Binder design against a bacterial Dabb family protein

Target, a bacterial Dabb family protein: MIHHIVLFRLKERSPFLIEKMVDRLKTLEGKIELIRSFEVGFDQVKGDRSYDIALTAKFNTFGDLRAYQDHPAHVEVAERISKGCDSVVVVDYEIKSEQEILDCR

Starting minibinder: SPIYLKLKAQLKYNKKIIKTLVKQIDKELKKKKPNKKKLKKLKKELDIQEDIQVDLSKQIKIQEIIINSSITSNTSSLTI

This is the structural model for those sequences.
Amino acid sequence: MIHHIVLFRLKERSPFLIEKMVDRLKTLEGKIELIRSFEVGFDQVKGDRSYDIALTAKFNTFGDLRAYQDHPAHVEVAERISKGCDSVVVVDYEIKSEQEILDCR
Amino acid sequence: SPIYLKLKAQLKYNKKIIKTLVKQIDKELKKKKPNKKKLKKLKKELDIQEDIQVDLSKQIKIQEIIINSSITSNTSSLTI
Repeated sequence: MIHHIVLFRLKERSPFLIEKMVDRLKTLEGKIELIRSFEVGFDQVKGDRSYDIALTAKFNTFGDLRAYQDHPAHVEVAERISKGCDSVVVVDYEIKSEQEILDCR
Repeated sequence: SPIYLKLKAQLKYNKKIIKTLVKQIDKELKKKKPNKKKLKKLKKELDIQEDIQVDLSKQIKIQEIIINSSITSNTSSLTI
């Protein structure tokens, strides 16, 4: 199980733009079958180190993560999102699922 | 390249329009009684300008490839 975590910081930190970006990111969940779990939220603390938006998603494999990123729906959304952000950071890591533990001999 | 320079100027202008539209929307949303007709108009124009931005960005990438065949493409393309 792959855990995909992305943080976004907008060039214009407009409340309207943040909400619009969150809504646009959420459309991916219904369009891409490879996604095992998906959550998008906006920051509500607004500290000095805060980013604006967080996306968390899970995939079965790194291959599924790559296919998600190459999916036409993702490519279209990513192009629109990237033009509005001055920083996007990502962490991807493998976690053992309960199923993977049970399948191990 | 005259084509590349024109596209870059158009993108700069487009970014300025988008920034102005966003400020106008945020200002209107802060009012006690926001004008819904005005907001609908501003949001529609913003969607148009964002579509233009995507198209301009694609054309600029094509021109960069044509002009700079020896330049390694940036591998830090955004993933979400």

All structures, and every call on whether an edit strengthened, weakened or maintained binding, came from computation rather than measurement.

Trial 1. The starting design, as first parent, received D26E/S57K. D26, in the binder's first helix, had hydrogen-bonded to target S14 and the backbone of target F16; S57, in its second helix, had rested against target K83. Predicted binding was weaker. No reliable bound arrangement emerged. Glutamate may have been too long for those hydrogen bonds, or lysine may have repelled target K83.

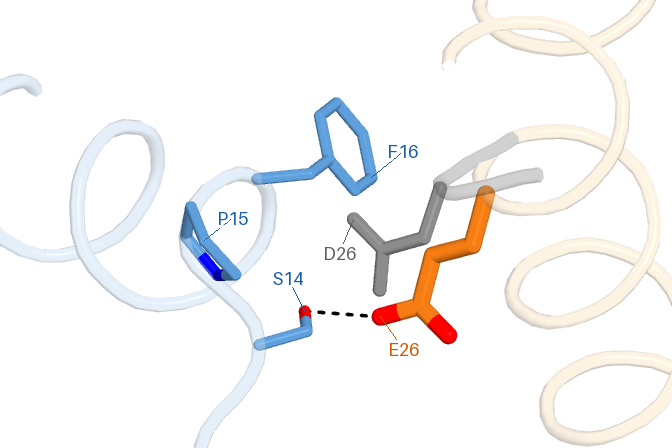
D26E beside target S14, P15 and F16, with the old side chain in gray, the new one in orange and target residues in blue. The close-ups each come from a single predicted structure, whose polar contacts are dashed; the text goes by what most predictions agree on, which may be fewer bonds.

Trial 2. I25M/K43E changed one residue in each helix, both of which had lain against target F16. The pair gave weaker predicted binding, and the binder could not be placed with confidence. Either edit could have disturbed the nonpolar cover that isoleucine and lysine's hydrocarbon stem gave the target ring.

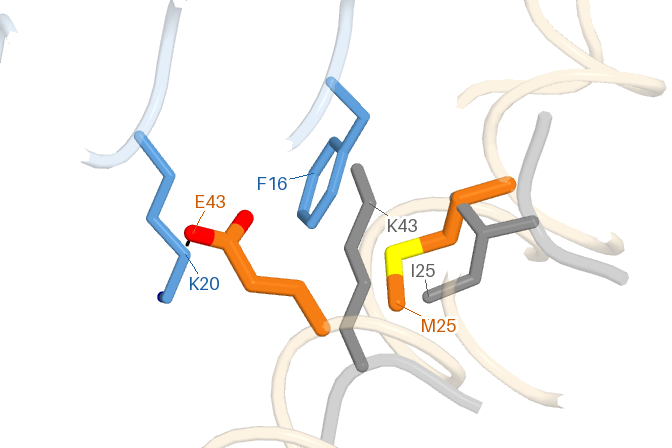
K43E and I25M with target F16 and K20.

Trial 3. D26L/I80A replaced the aspartate bonded to target S14 and F16, along with the binder's last residue, which had no lasting target contact. Predicted binding weakened, leaving the complex uncertain. A leucine side chain cannot form hydrogen bonds, making D26L the likelier cause.

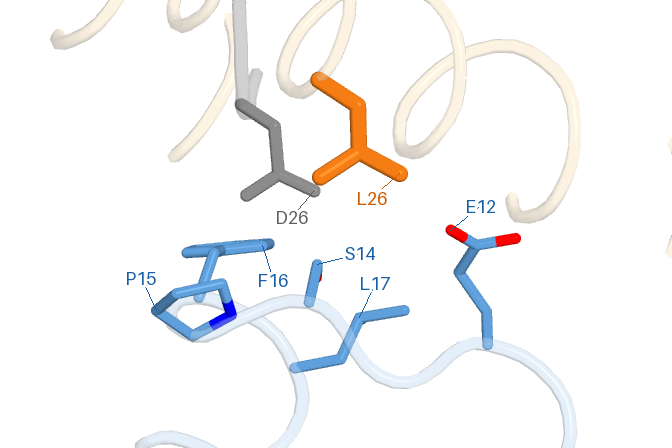
D26L among target E12, S14, P15, F16 and L17.

Trial 4. V22F/S57D altered the first-helix valine touching target L17 and the serine against target K83. Predicted binding was much weaker. Without a dependable model of the complex, no new contacts could be assigned. Phenylalanine may have been too bulky beside target L17, though the aspartate could also have contributed.

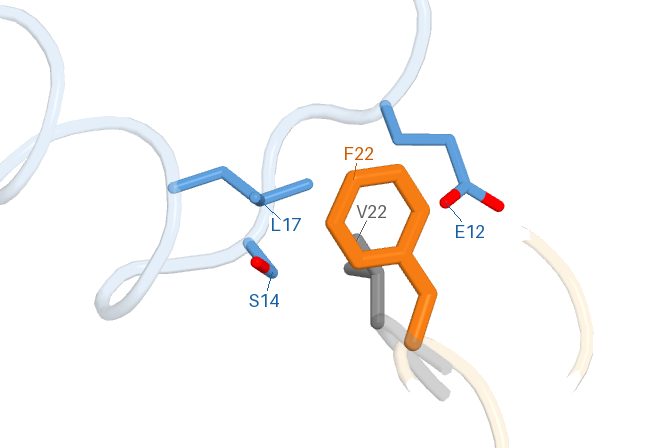
V22F near target E12, S14 and L17.

Trial 5. K23N/D26M combined two first-helix edits: K23 had made no steady contact, while D26 had held target S14 and F16. The result was weaker predicted binding, with no well-defined placement. Methionine, like leucine, probably could not replace the aspartate's polar contacts.

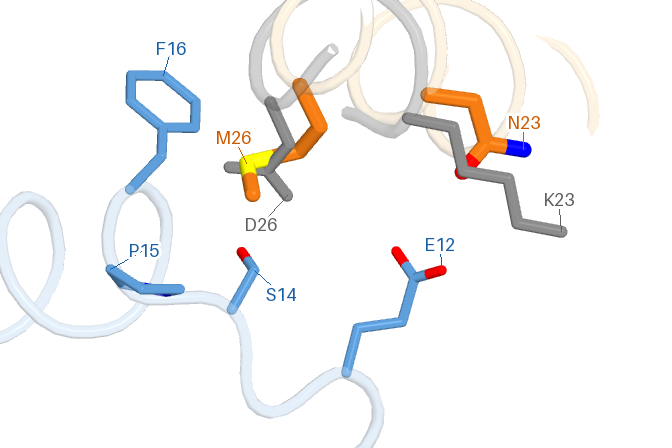
D26M and K23N with target E12, S14, P15 and F16.

Trial 6. I25M/D51S exchanged the isoleucine against target F16 and a second-helix aspartate salt-bridged to target R80. Predicted binding became far weaker, and the bound geometry was unresolved. Losing the charge opposite target R80 plausibly mattered, but its cost could not be separated from that of the more flexible methionine.

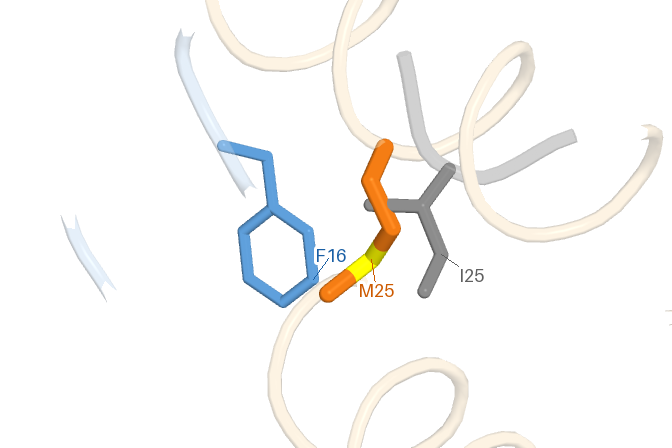
I25M next to target F16.

Trial 7. K23H/L46F changed a lysine without a steady partner and a second-helix leucine that had touched target F16. Predicted binding was much stronger, and this design became the parent. Binder H23 stayed unengaged, whereas F46 lay against target F16, L17 and K20. The binder shifted: its E50 gained a salt bridge to target R80, its K19 lost the pairing with target E12, and its K15 no longer sat near the like-charged target K11. The broad aromatic ring probably filled the space along the target helix better than leucine, although it was not tested alone.

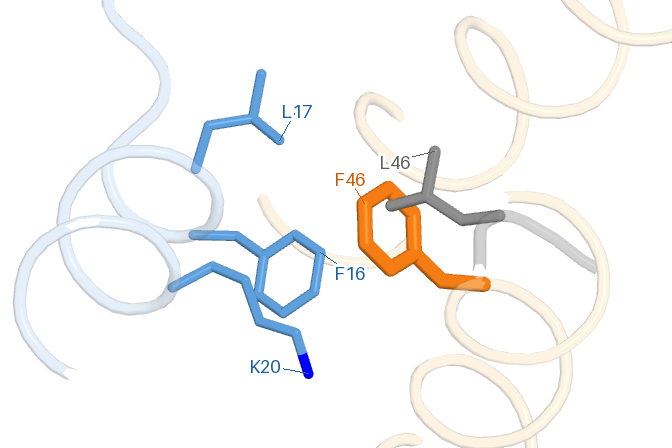
L46F with target F16, L17 and K20.

Trial 8. V22I/E50Q edited the valine on target L17 and the second-helix glutamate bridging target R24 and R80. Against the new parent, predicted binding was weaker. Binder I22 still touched target L17, but Q50 made only a hydrogen bond to target R24. A neutral amide was probably a poorer partner for the arginines than a carboxylate.

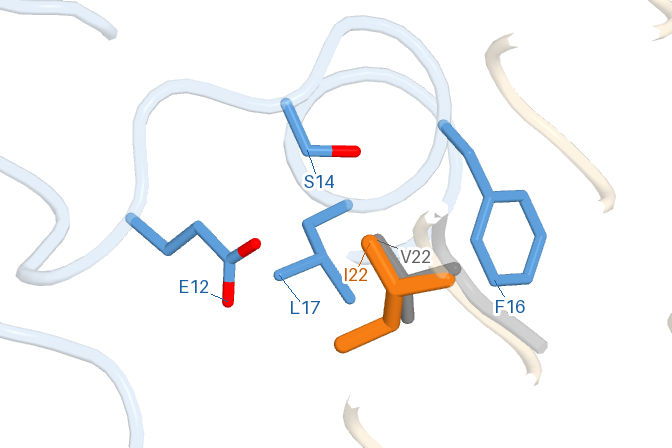
V22I near target E12, S14, F16 and L17.

Trial 9. V54I/N74D involved two second-helix residues: V54 had grazed target R80, and N74 had no regular contact. Predicted binding was essentially unchanged, so the parent was kept. Binder I54 only brushed target R80 and K83, and D74 found no partner. In the binder's tail, L78 met target S82 and V88, and I80 made a backbone hydrogen bond to target H4, but these additions brought no evident benefit.

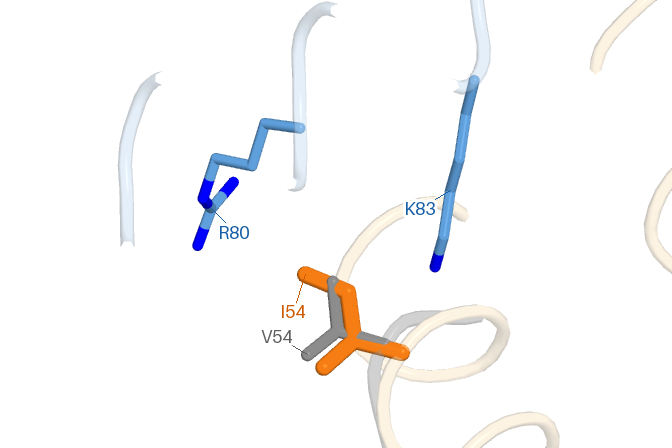
V54I beside target R80 and K83.

Trial 10. F46M/D51R replaced the ring lying on target F16, L17 and K20 and the aspartate paired with target R80. Much weaker predicted binding followed. Binder M46 reached only target F16, and R51 had no steady contact. Binder D47 lost its bridge to target K20, binder E50 traded target R24 and R80 for K20, and binder D26 picked up target P15. Reduced packing and a positive charge facing arginine probably both hurt.

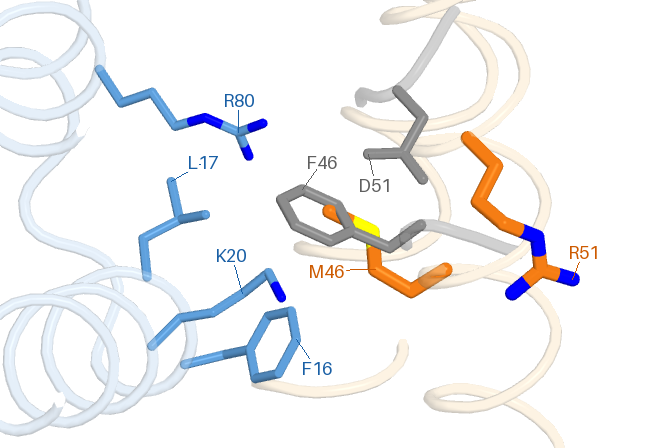
F46M and D51R with target F16, L17, K20 and R80.

Trial 11. K58R/I80F changed a second-helix lysine and the terminal isoleucine. Neither had steady target contacts in the parent, although K58 had paired with target E79 in the starting design. Predicted binding was stronger, and both edits were carried forward. Binder R58 formed a salt bridge to target E79 and binder V54 settled against target R80, while the new F80 stayed unengaged. Arginine's reach and broad charged group seemed the likelier source of the gain.

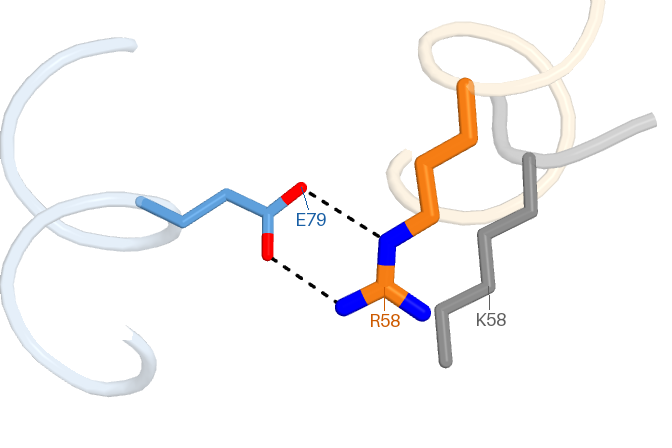
K58R and target E79.

Trial 12. K19F/D26W put aromatic residues in place of a first-helix lysine that had skimmed target E12 and the aspartate bonded to target S14 and F16. This made predicted binding far weaker, with no trustworthy bound structure. Tryptophan may have crowded the start of the target helix while also giving up the aspartate's hydrogen bonds.

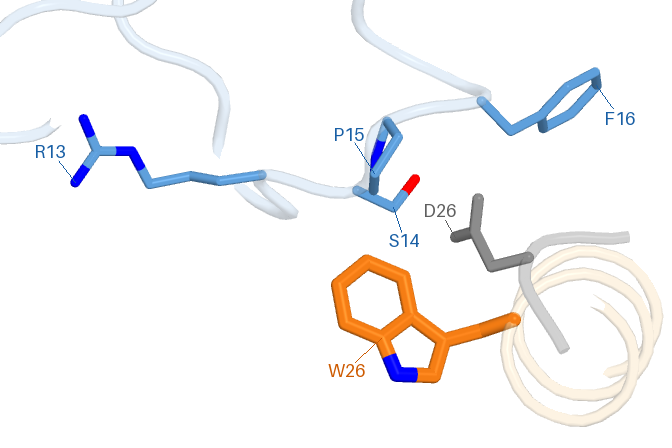
D26W alongside target R13, S14, P15 and F16.

Trial 13. D26N/F46L neutralized that same aspartate and returned the ring on target F16, L17 and K20 to leucine. Predicted binding was much weaker. Binder N26 only grazed target E12, S14 and F16, and L46 touched target F16 alone. As the binder shifted, its E50 swapped target R80 for K20 and its S57 hydrogen-bonded to target K83. Lost hydrogen bonds at position 26 and reduced packing at 46 probably shared the blame.

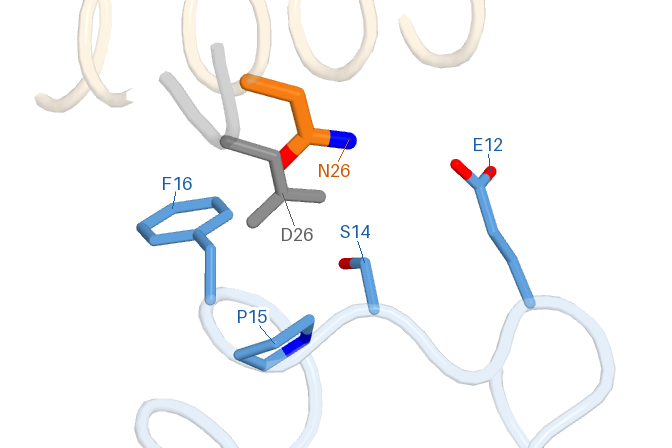
D26N with target E12, S14, P15 and F16.

Trial 14. E50Y/R58L replaced the glutamate paired with target R24 and R80 and the arginine paired with target E79. Predicted binding weakened sharply. Binder Y50 leaned on target R80 and hydrogen-bonded to its backbone, but L58 had no partner, and binder D26 no longer packed against target S14. The tyrosine's contacts apparently could not make up for the missing salt bridges.

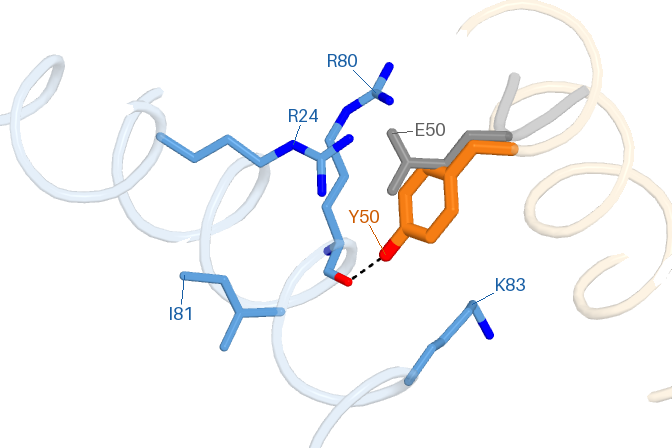
E50Y among target R24, R80, I81 and K83.

Trial 15. F46I/D51E swapped the ring spanning target F16, L17 and K20 for isoleucine and lengthened the acid facing target R80. The design showed far weaker predicted binding. Binder E51 kept the salt bridge, but I46 reached only target F16; the binder moved, and its E50 turned from target R80 to K20. The same pattern had accompanied methionine and leucine, suggesting that loss of the ring was the main cause.

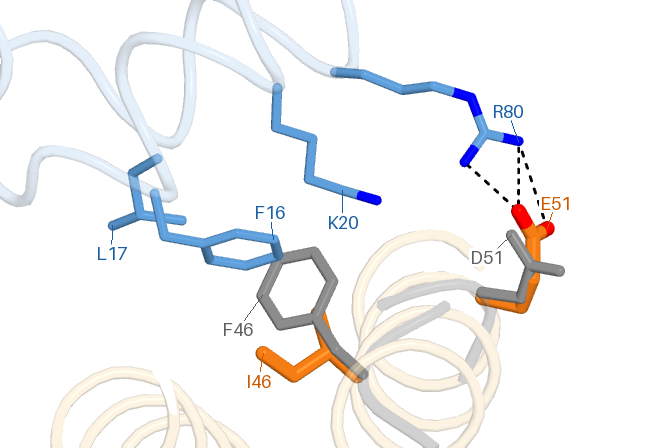
F46I and D51E near target F16, L17, K20 and R80.

Trial 16. V22M/I25W enlarged the first-helix residues resting on target L17 and F16, respectively. Predicted binding came out much weaker, and the binder had no clear position on the target. Both side chains remained hydrophobic, so their size or shape may have prevented a close fit.

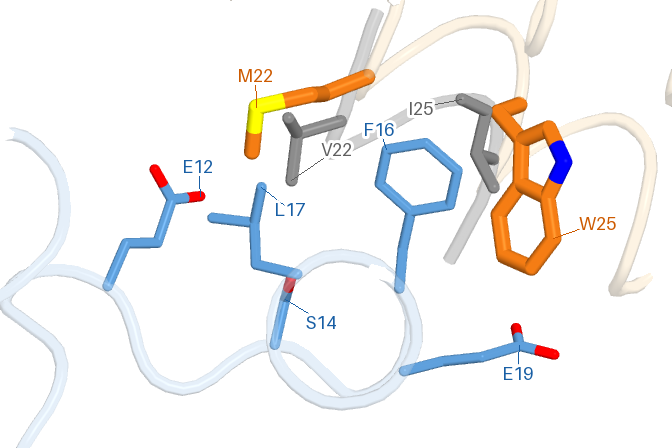
V22M and I25W with target E12, S14, F16, L17 and E19.

Trial 17. D47E/R58K made charge-preserving changes to the second-helix residues bridging target K20 and E79, respectively. Predicted binding was weaker than the parent's. Binder E47 still paired with target K20, but K58 did not hold target E79, and binder V54 lost its packing against target R80. This reversal of the contacts gained in trial 11 supported a preference for arginine, though a cost from D47E remained possible.

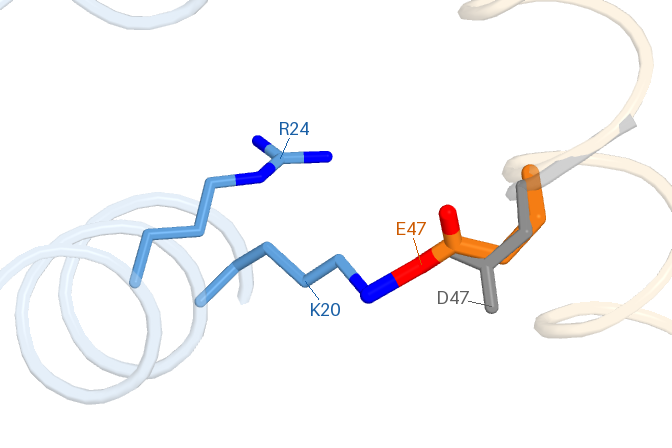
D47E beside target K20 and R24.

Trial 18. D26V/R58N edited both ends of the interface, where D26 had bonded to target S14 and F16 and R58 to target E79. The outcome was far weaker predicted binding, without a reliable complex to inspect. Valine has no polar side-chain group and asparagine is short and neutral, so both attachments may have been lost.

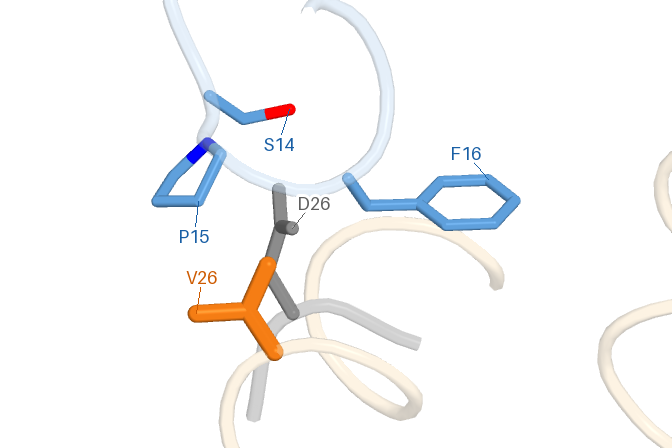
D26V near target S14, P15 and F16.

Trial 19. E50N/V54N replaced the glutamate bridging target R24 and R80 and the valine against target R80. Predicted binding was much weaker. Binder N50 made only glancing contact with target R24, as did N54 with target R80. The bridges from binder D51 to target R80 and binder R58 to target E79 also disappeared, suggesting that this stretch of helix had loosened as a whole.

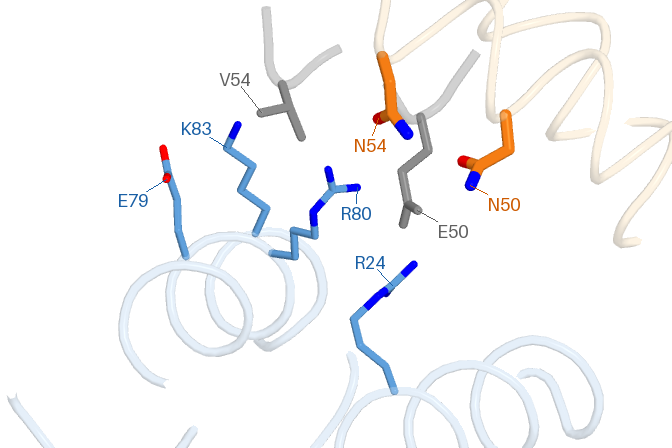
E50N and V54N with target R24, E79, R80 and K83.

The best design came from trial 11. It carried K23H/L46F/K58R/I80F, and its predicted binding was much stronger than that of the starting design, with a confidently modelled interface.

Final sequence: SPIYLKLKAQLKYNKKIIKTLVHQIDKELKKKKPNKKKLKKLKKEFDIQEDIQVDLSRQIKIQEIIINSSITSNTSSLTF

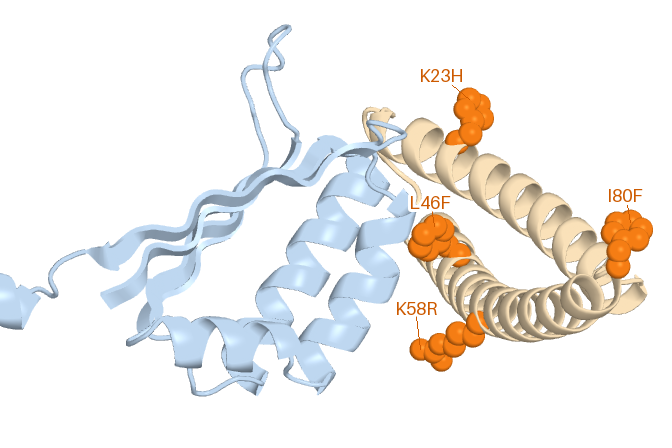
The whole final complex, with the target in pale blue, the binder in pale orange and side chains that differ from the start as orange spheres.

Against this target, the predictions favored a closely fitted hydrophobic patch supported by complementary charges. Phenylalanine at binder position 46 spanned target F16, L17 and K20, where leucine, methionine and isoleucine reached only F16. Binder V22 covered target L17, and binder I25 and K43 lay against target F16. Beside this patch, binder position 26 favored aspartate, hydrogen-bonded to target S14 and the F16 backbone; every design replacing it, even with glutamate or asparagine, had weaker predicted binding.

Along the second helix, the favored pattern set binder D47 against target K20, binder E50 against target R24 and R80, binder D51 against target R80, and binder R58 against target E79, with valine or possibly isoleucine at binder position 54. Binder H23 and F80 were carried along without steady contacts. Because edits came in pairs, these individual preferences remained inferences. The predictions argued against bulky residues at binder positions 22 and 25, replacing D26 or F46, removing the negative charges at 50 and 51, and shortening R58.